Substitutions in a nanobody designed against the HTRA2 PDZ domain

The target is the PDZ domain of the mitochondrial serine protease HTRA2 from Drosophila sechellia.

Target sequence: MGITMLTLTPDILFELKSRSQNMPSNLTHGVLVWKVIVGSPAHSGGLQPGDIVTHINKKEIKNSSDVYDALADNSKTLDIVILRGV

Starting nanobody, numbered sequentially along the chain: EVQLVESGGGVVQPGGSLRLSCAASGFTSSDYRDYWYRQAAGIERELIAYITSGGSTYYVDSVKGRFTISRDNSENTMYLQMNSLRAEDTGLYYCARLDREYDDGGIEVTLTLHWGQGTLVTVSS

Predicted complex (target, then binder):
Amino acid sequence: MGITMLTLTPDILFELKSRSQNMPSNLTHGVLVWKVIVGSPAHSGGLQPGDIVTHINKKEIKNSSDVYDALADNSKTLDIVILRGV
Amino acid sequence: EVQLVESGGGVVQPGGSLRLSCAASGFTSSDYRDYWYRQAAGIERELIAYITSGGSTYYVDSVKGRFTISRDNSENTMYLQMNSLRAEDTGLYYCARLDREYDDGGIEVTLTLHWGQGTLVTVSS
């Protein structure tokens, strides 16, 4: 899939919330995008390093497996909700 | 309803040229990126080129100097001019559009990728 991801555990979320004023206080899970390979499905989907993926096709994303499963779908449309600039 | 429609595929000899078109309709976002991908038999879709809404372009190494991506905003149509075609350029060519929508006061971004149906290019001696 051309992407390196980090699942946001409670410990990681606590640390990020203490460092960032922009982080939503009610965020409980997500996946941090670490690296994206140009030309990969993740790159074409618009993901950038530093993005936190929260939903794909209206499904909540809790771990990296959820992302891989969603990106493997053959749907004509792919909706990704992310937090950017946190 | 959003729609992307490819056209211009066909059979050409090696060294020949084709121009592909991708007509877009129903899109309302002004912040988008348009792509050309291709898929040969038994291989994953591969990116060929993209053009941003601002006009910036990117090409993969295998097509640089042979292919040119462009867009006519008045016709809402993207093009791929393919020159010096080779047998390995054979495949199903897709256009795609990535839309970006921002939360008015937030950091939340919705990224939506739409695909067309594809147009077949065959390069055969």

All structures are computed, and every binding outcome is inferred from them rather than measured.

For the binder carrying leucine 113 to histidine in CDR3, the predicted association is disfavored relative to the parent sequence, meaning the best design so far. In the parent, Leu113 rests against target Ser44, and its backbone hydrogen bonds to that of target Leu78. The variant cannot be placed reliably on the target, so its contacts are unknown. A polar ring may be a poor replacement for leucine's aliphatic surface.

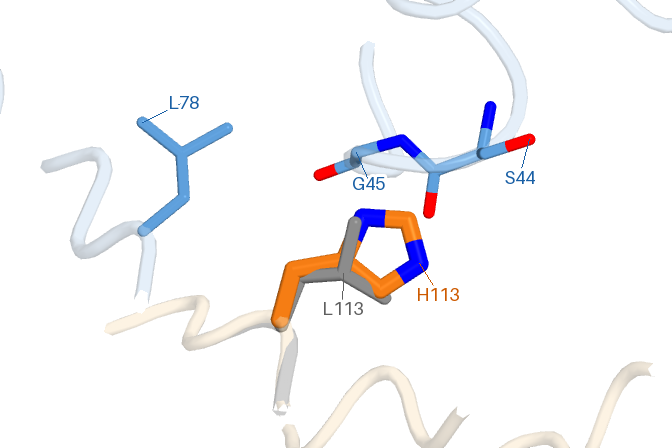
Leucine 113 to histidine, overlaid on the parent pose, with the old side chain gray, the new one orange, and target Ser44, Gly45 and Leu78 blue. Dashes in these pictures mark polar contacts in a single prediction; only those that persist from model to model count as bonds in the text.

The computed verdict on leucine 113 to tyrosine is reduced binding. No dependable binding arrangement emerges. Tyrosine retains much nonpolar surface, but its long, rigid side chain may not fit where leucine meets the target helix at Ser44.

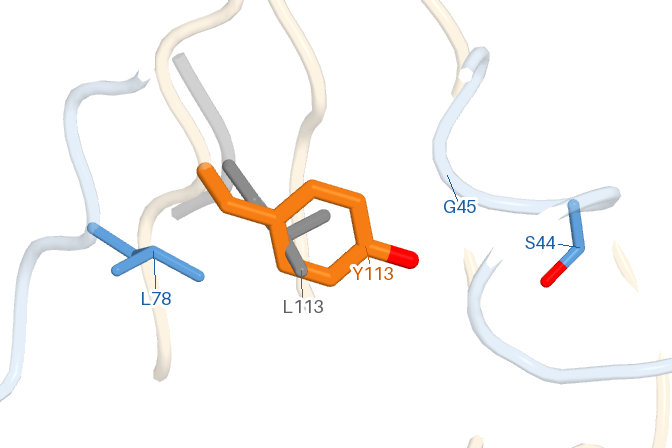
Leucine 113 to tyrosine, with target Ser44, Gly45 and Leu78.

The glutamate 108 to leucine variant shows reduced predicted binding. In the parent CDR3, Glu108 lies across Val81 and Leu83 of a target strand. Leucine might seem a natural partner for these hydrophobic residues, yet the variant's position on the target is uncertain, and the parent contacts do not explain the loss.

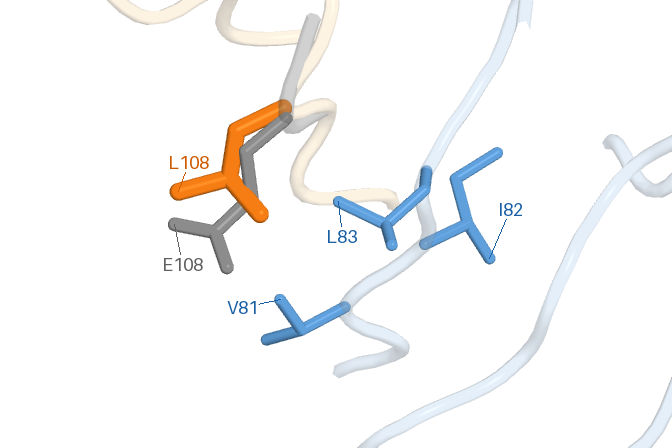
Glutamate 108 to leucine, with target Val81, Ile82 and Leu83.

For binding to the target, isoleucine 107 to tryptophan is predicted to be harmful. Ile107 of CDR3 touches the target loop residues Asn22 and Val86 and the strand residue Leu83, while its backbone pairs with that of target Arg84. The variant has no well-defined pose. A compact aliphatic side chain plausibly suits this junction better than a broad indole ring.

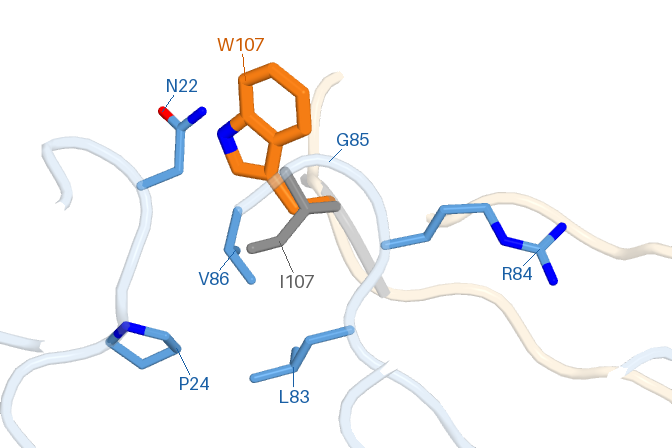
Isoleucine 107 to tryptophan, with target Asn22, Pro24, Leu83, Arg84 and Val86.

With valine 109 to tryptophan, the binder is expected to bind less tightly. Val109 of CDR3 both contacts target Ile82 and hydrogen bonds with its backbone, whereas no contacts can be assigned to the tryptophan with confidence. Beta-branched residues such as valine favor extended strands, so the substitution may weaken that preference while adding bulk that is hard to accommodate.

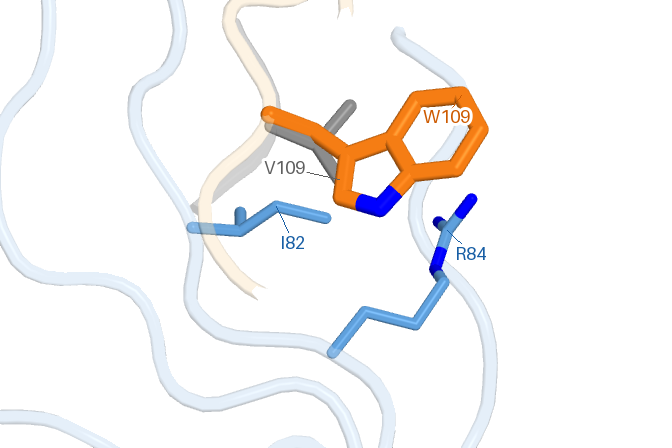
Valine 109 to tryptophan, with target Ile82 and Arg84.

For the binder carrying leucine 113 to phenylalanine, the modelled association is less favorable than for the parent sequence. The parent's contacts with target Ser44 and Leu78 give way to an uncertain placement. Phenylalanine lacks the polar groups of histidine and tyrosine, which suggests that polarity alone does not account for their results and that shape also matters.

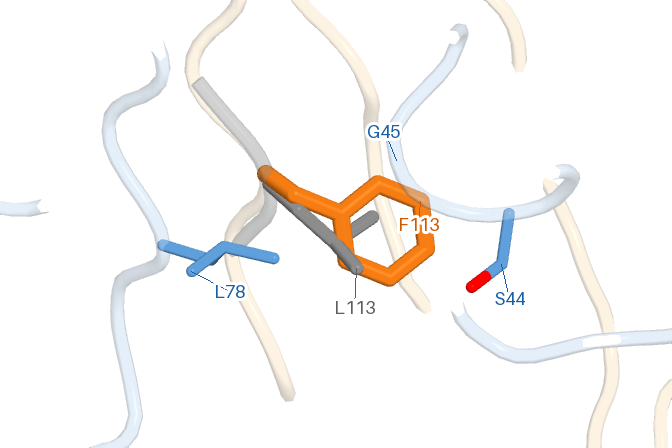
Leucine 113 to phenylalanine, with target Ser44, Gly45 and Leu78.

The verdict on leucine 113 to glycine is a predicted reduction in binding. Glycine could in principle keep the backbone hydrogen bond to target Leu78, but no trustworthy complex is obtained. It has no side chain to set against target Ser44, and its flexibility may make this part of CDR3 harder to order.

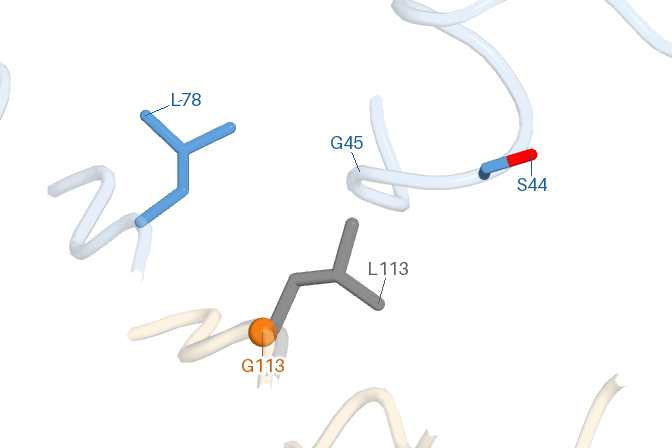
Leucine 113 to glycine, overlaid on the parent pose, with target Ser44, Gly45 and Leu78.

The leucine 113 to valine variant shows weaker computed binding. Its orientation on the target is unresolved. Valine preserves aliphatic character but is shorter and branches nearer the backbone, so it may not reach target Ser44 as leucine does. Hydrophobicity by itself appears insufficient at this position.

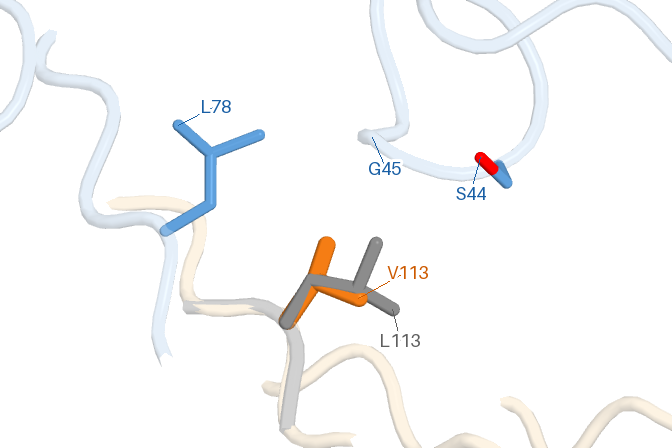
Leucine 113 to valine, with target Ser44, Gly45 and Leu78.

For predicted binding, leucine 113 to alanine is harmful. Only a methyl group remains of the side chain that met target Ser44, and the variant lacks a reliable binding mode. Since smaller residues and aromatic ones all fare worse, the site seems to prefer the particular length and branching of leucine.

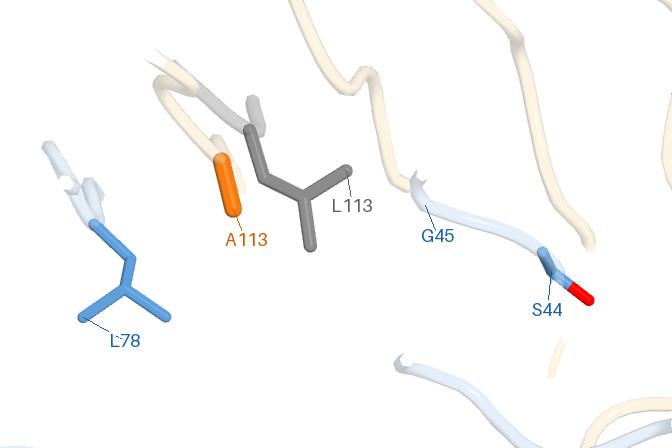
Leucine 113 to alanine, with target Ser44, Gly45 and Leu78.

The modelled effect of arginine 33 to tyrosine, in CDR1, is detrimental to binding. Arg33 only grazes target His43 in the parent, and the variant cannot be positioned with any certainty. The substitution trades a flexible, positively charged side chain for a neutral aromatic one, but so marginal a contact does not explain the outcome.

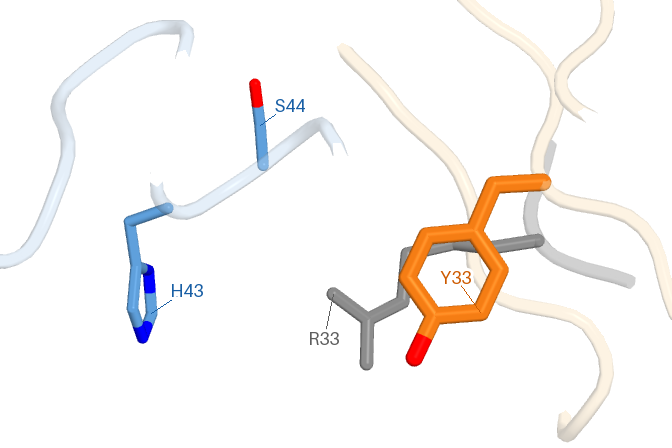
Arginine 33 to tyrosine, with target His43 and Ser44.

With leucine 111 to valine, the binder is expected to hold the target less tightly. Leu111 of CDR3 sits against target Gly46 and Ile82 and forms a backbone hydrogen bond with target Ile80. The variant's contacts are undetermined. Because glycine has no side chain, approaching the target at Gly46 may require a reach that leucine has and valine lacks.

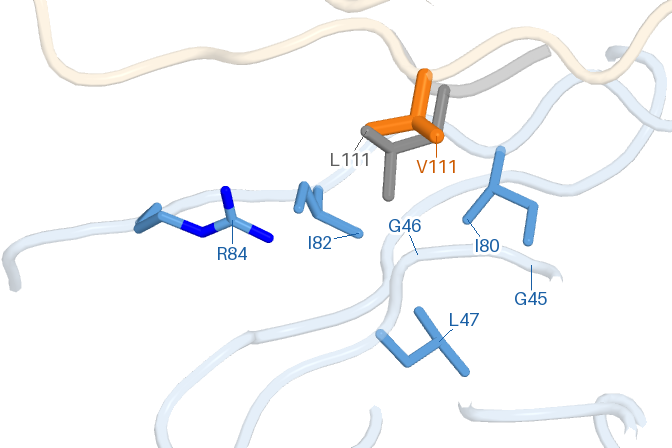
Leucine 111 to valine, with target Gly46, Ile80, Ile82 and nearby residues.

For the binder carrying isoleucine 107 to glutamate, association is predicted to be disfavored relative to the parent sequence. No convincing pose is found. In the parent arrangement, a carboxylate would lie near target Leu83 and Val86, and the nearby target Arg84 apparently does not compensate. Together with the tryptophan result, this suggests a preference for a nonpolar residue of moderate size.

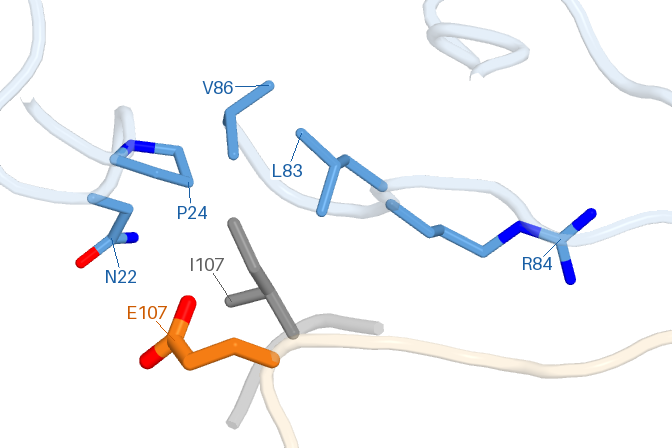
Isoleucine 107 to glutamate, with target Asn22, Pro24, Leu83, Arg84 and Val86.

The computed verdict on histidine 114 to tryptophan is weaker binding. His114 of CDR3 makes only glancing contact with target Lys76 and Thr77, and the larger ring yields no credible interface. Those contacts offer little explanation, although extra bulk could disturb the adjacent binder residues Leu113 and Trp115, which hydrogen bond to the target backbone in the parent.

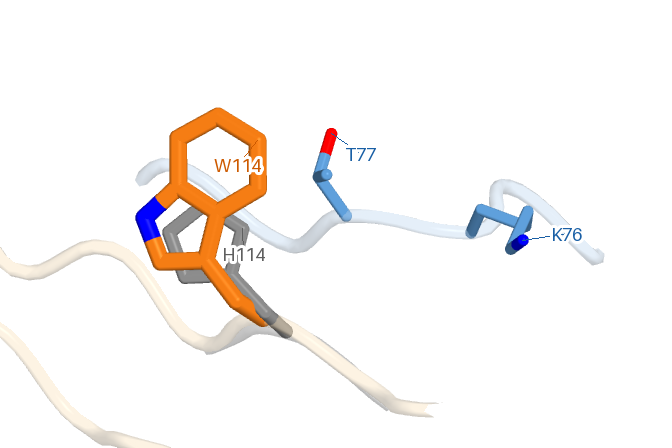
Histidine 114 to tryptophan, with target Lys76 and Thr77.

The leucine 111 to proline variant shows reduced binding in the prediction. Its placement is too uncertain to describe. Like valine, proline lacks leucine's reach toward target Gly46 and Ile82. It also restricts the backbone and has no amide hydrogen, so it probably interferes with pairing to target Ile80.

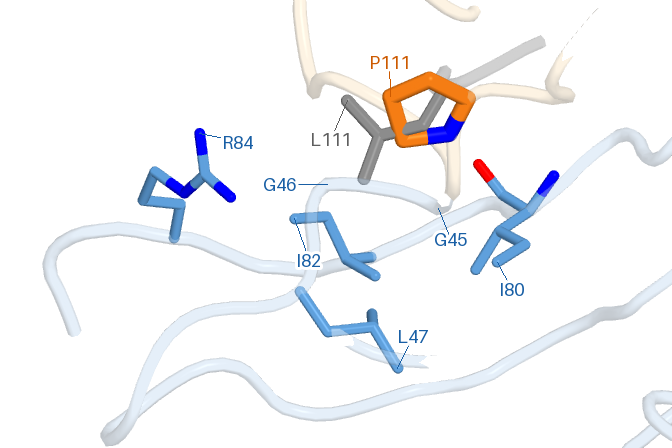
Leucine 111 to proline, overlaid on the parent pose, with target Gly46, Ile80, Ile82 and nearby residues.

For binding to the target, tyrosine 35 to valine is computed to be harmful. Tyr35 of CDR1 leans on target Ser44 and hydrogen bonds to its backbone, whereas the variant has no clearly supported pose. Valine offers neither the ring nor the hydroxyl, and either loss could be responsible. The starting design remains the parent sequence, with none of the preceding substitutions retained.

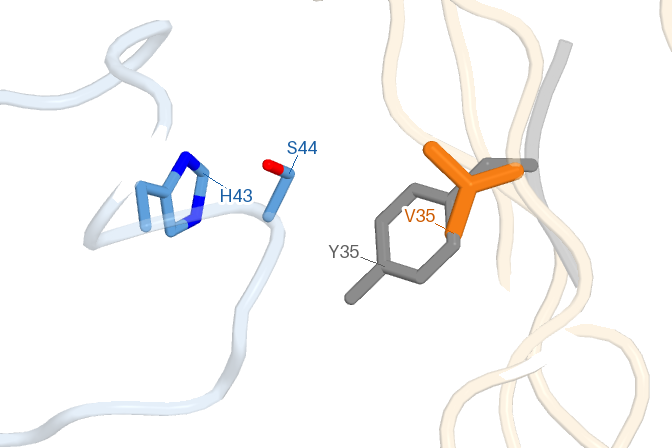
Tyrosine 35 to valine, with target His43 and Ser44.

For binding to the target, aspartate 103 to glycine is predicted to be beneficial. Neither residue at this CDR3 position makes a persistent contact with the target, so direct interactions do not explain the gain. Glycine may let the loop turn more easily ahead of the segment that pairs with the target strand, or removing the charge may help. The variant becomes the parent sequence.

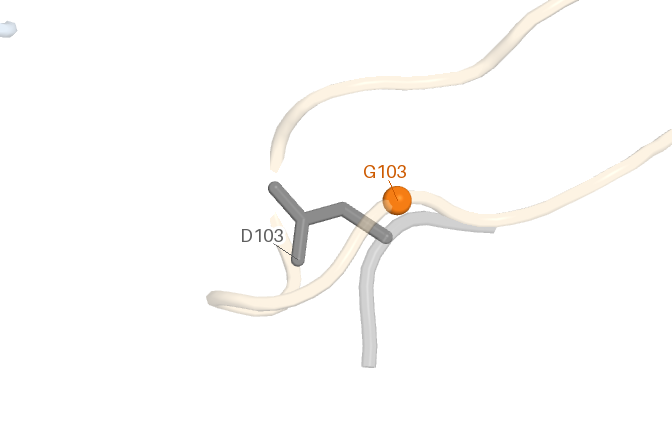
Aspartate 103 to glycine, with no target residue near enough to be drawn.

The predicted effect of arginine 100 to isoleucine, made in the Gly103 parent, is strongly favorable for binding. Arg100 of CDR3 places its positive charge close to that of target Arg84, whereas Ile100 has no lasting contact with the target. The large gain therefore probably reflects relief of repulsion more than new packing. It comes despite the loss of the backbone hydrogen bond between binder Trp115 and target Lys76, and the substitution is retained.

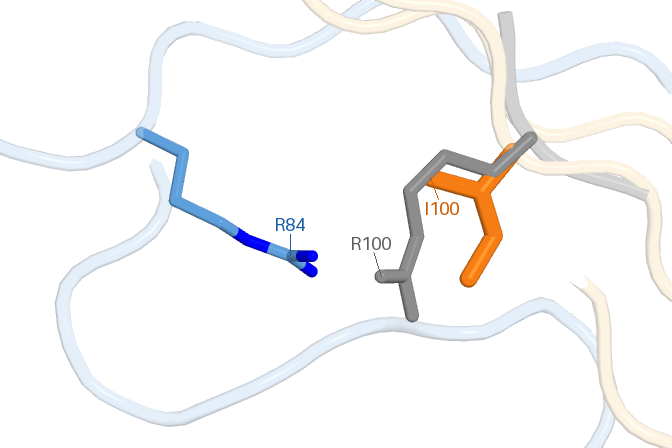
Arginine 100 to isoleucine, with target Arg84.

The best design combines aspartate 103 to glycine with arginine 100 to isoleucine. It is predicted to bind far better than the starting nanobody, and its interface is modelled with moderate confidence.

Final sequence: EVQLVESGGGVVQPGGSLRLSCAASGFTSSDYRDYWYRQAAGIERELIAYITSGGSTYYVDSVKGRFTISRDNSENTMYLQMNSLRAEDTGLYYCARLDIEYGDGGIEVTLTLHWGQGTLVTVSS

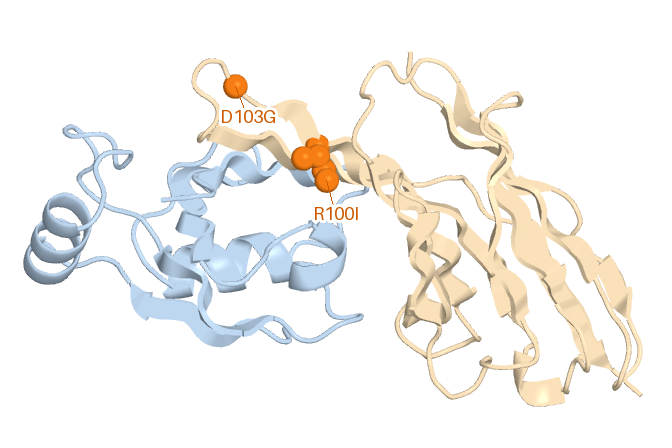
The final complex, with the target pale blue, the binder pale orange, and the substituted positions 100 and 103 as orange spheres.

The predictions favor a binder whose CDR3 runs alongside a target strand, with the backbones of Ile107, Val109, Leu111 and Leu113 paired to target Arg84, Ile82, Ile80 and Leu78, respectively. These binder positions appear to need aliphatic side chains of specific size and shape: isoleucine at 107, valine at 109, and leucine at 111 and 113. Between them, binder Glu108 is preferred over leucine, and binder Thr112 hydrogen bonds to target Asp79.

At the target helix, binder Tyr35 and Tyr37 hydrogen bond to Ser44, and tyrosine is favored over valine at position 35. Binder Leu47, Tyr50, Tyr58, Leu98 and Trp115 supply further packing, although they, like Tyr37 and Thr112, are untested by substitution. The predictions also favor glycine at binder position 103 and uncharged isoleucine at 100. They argue against a positive charge near target Arg84, and against aromatic, shortened, charged or proline replacements where these are tested among the aliphatic residues of the pairing strand.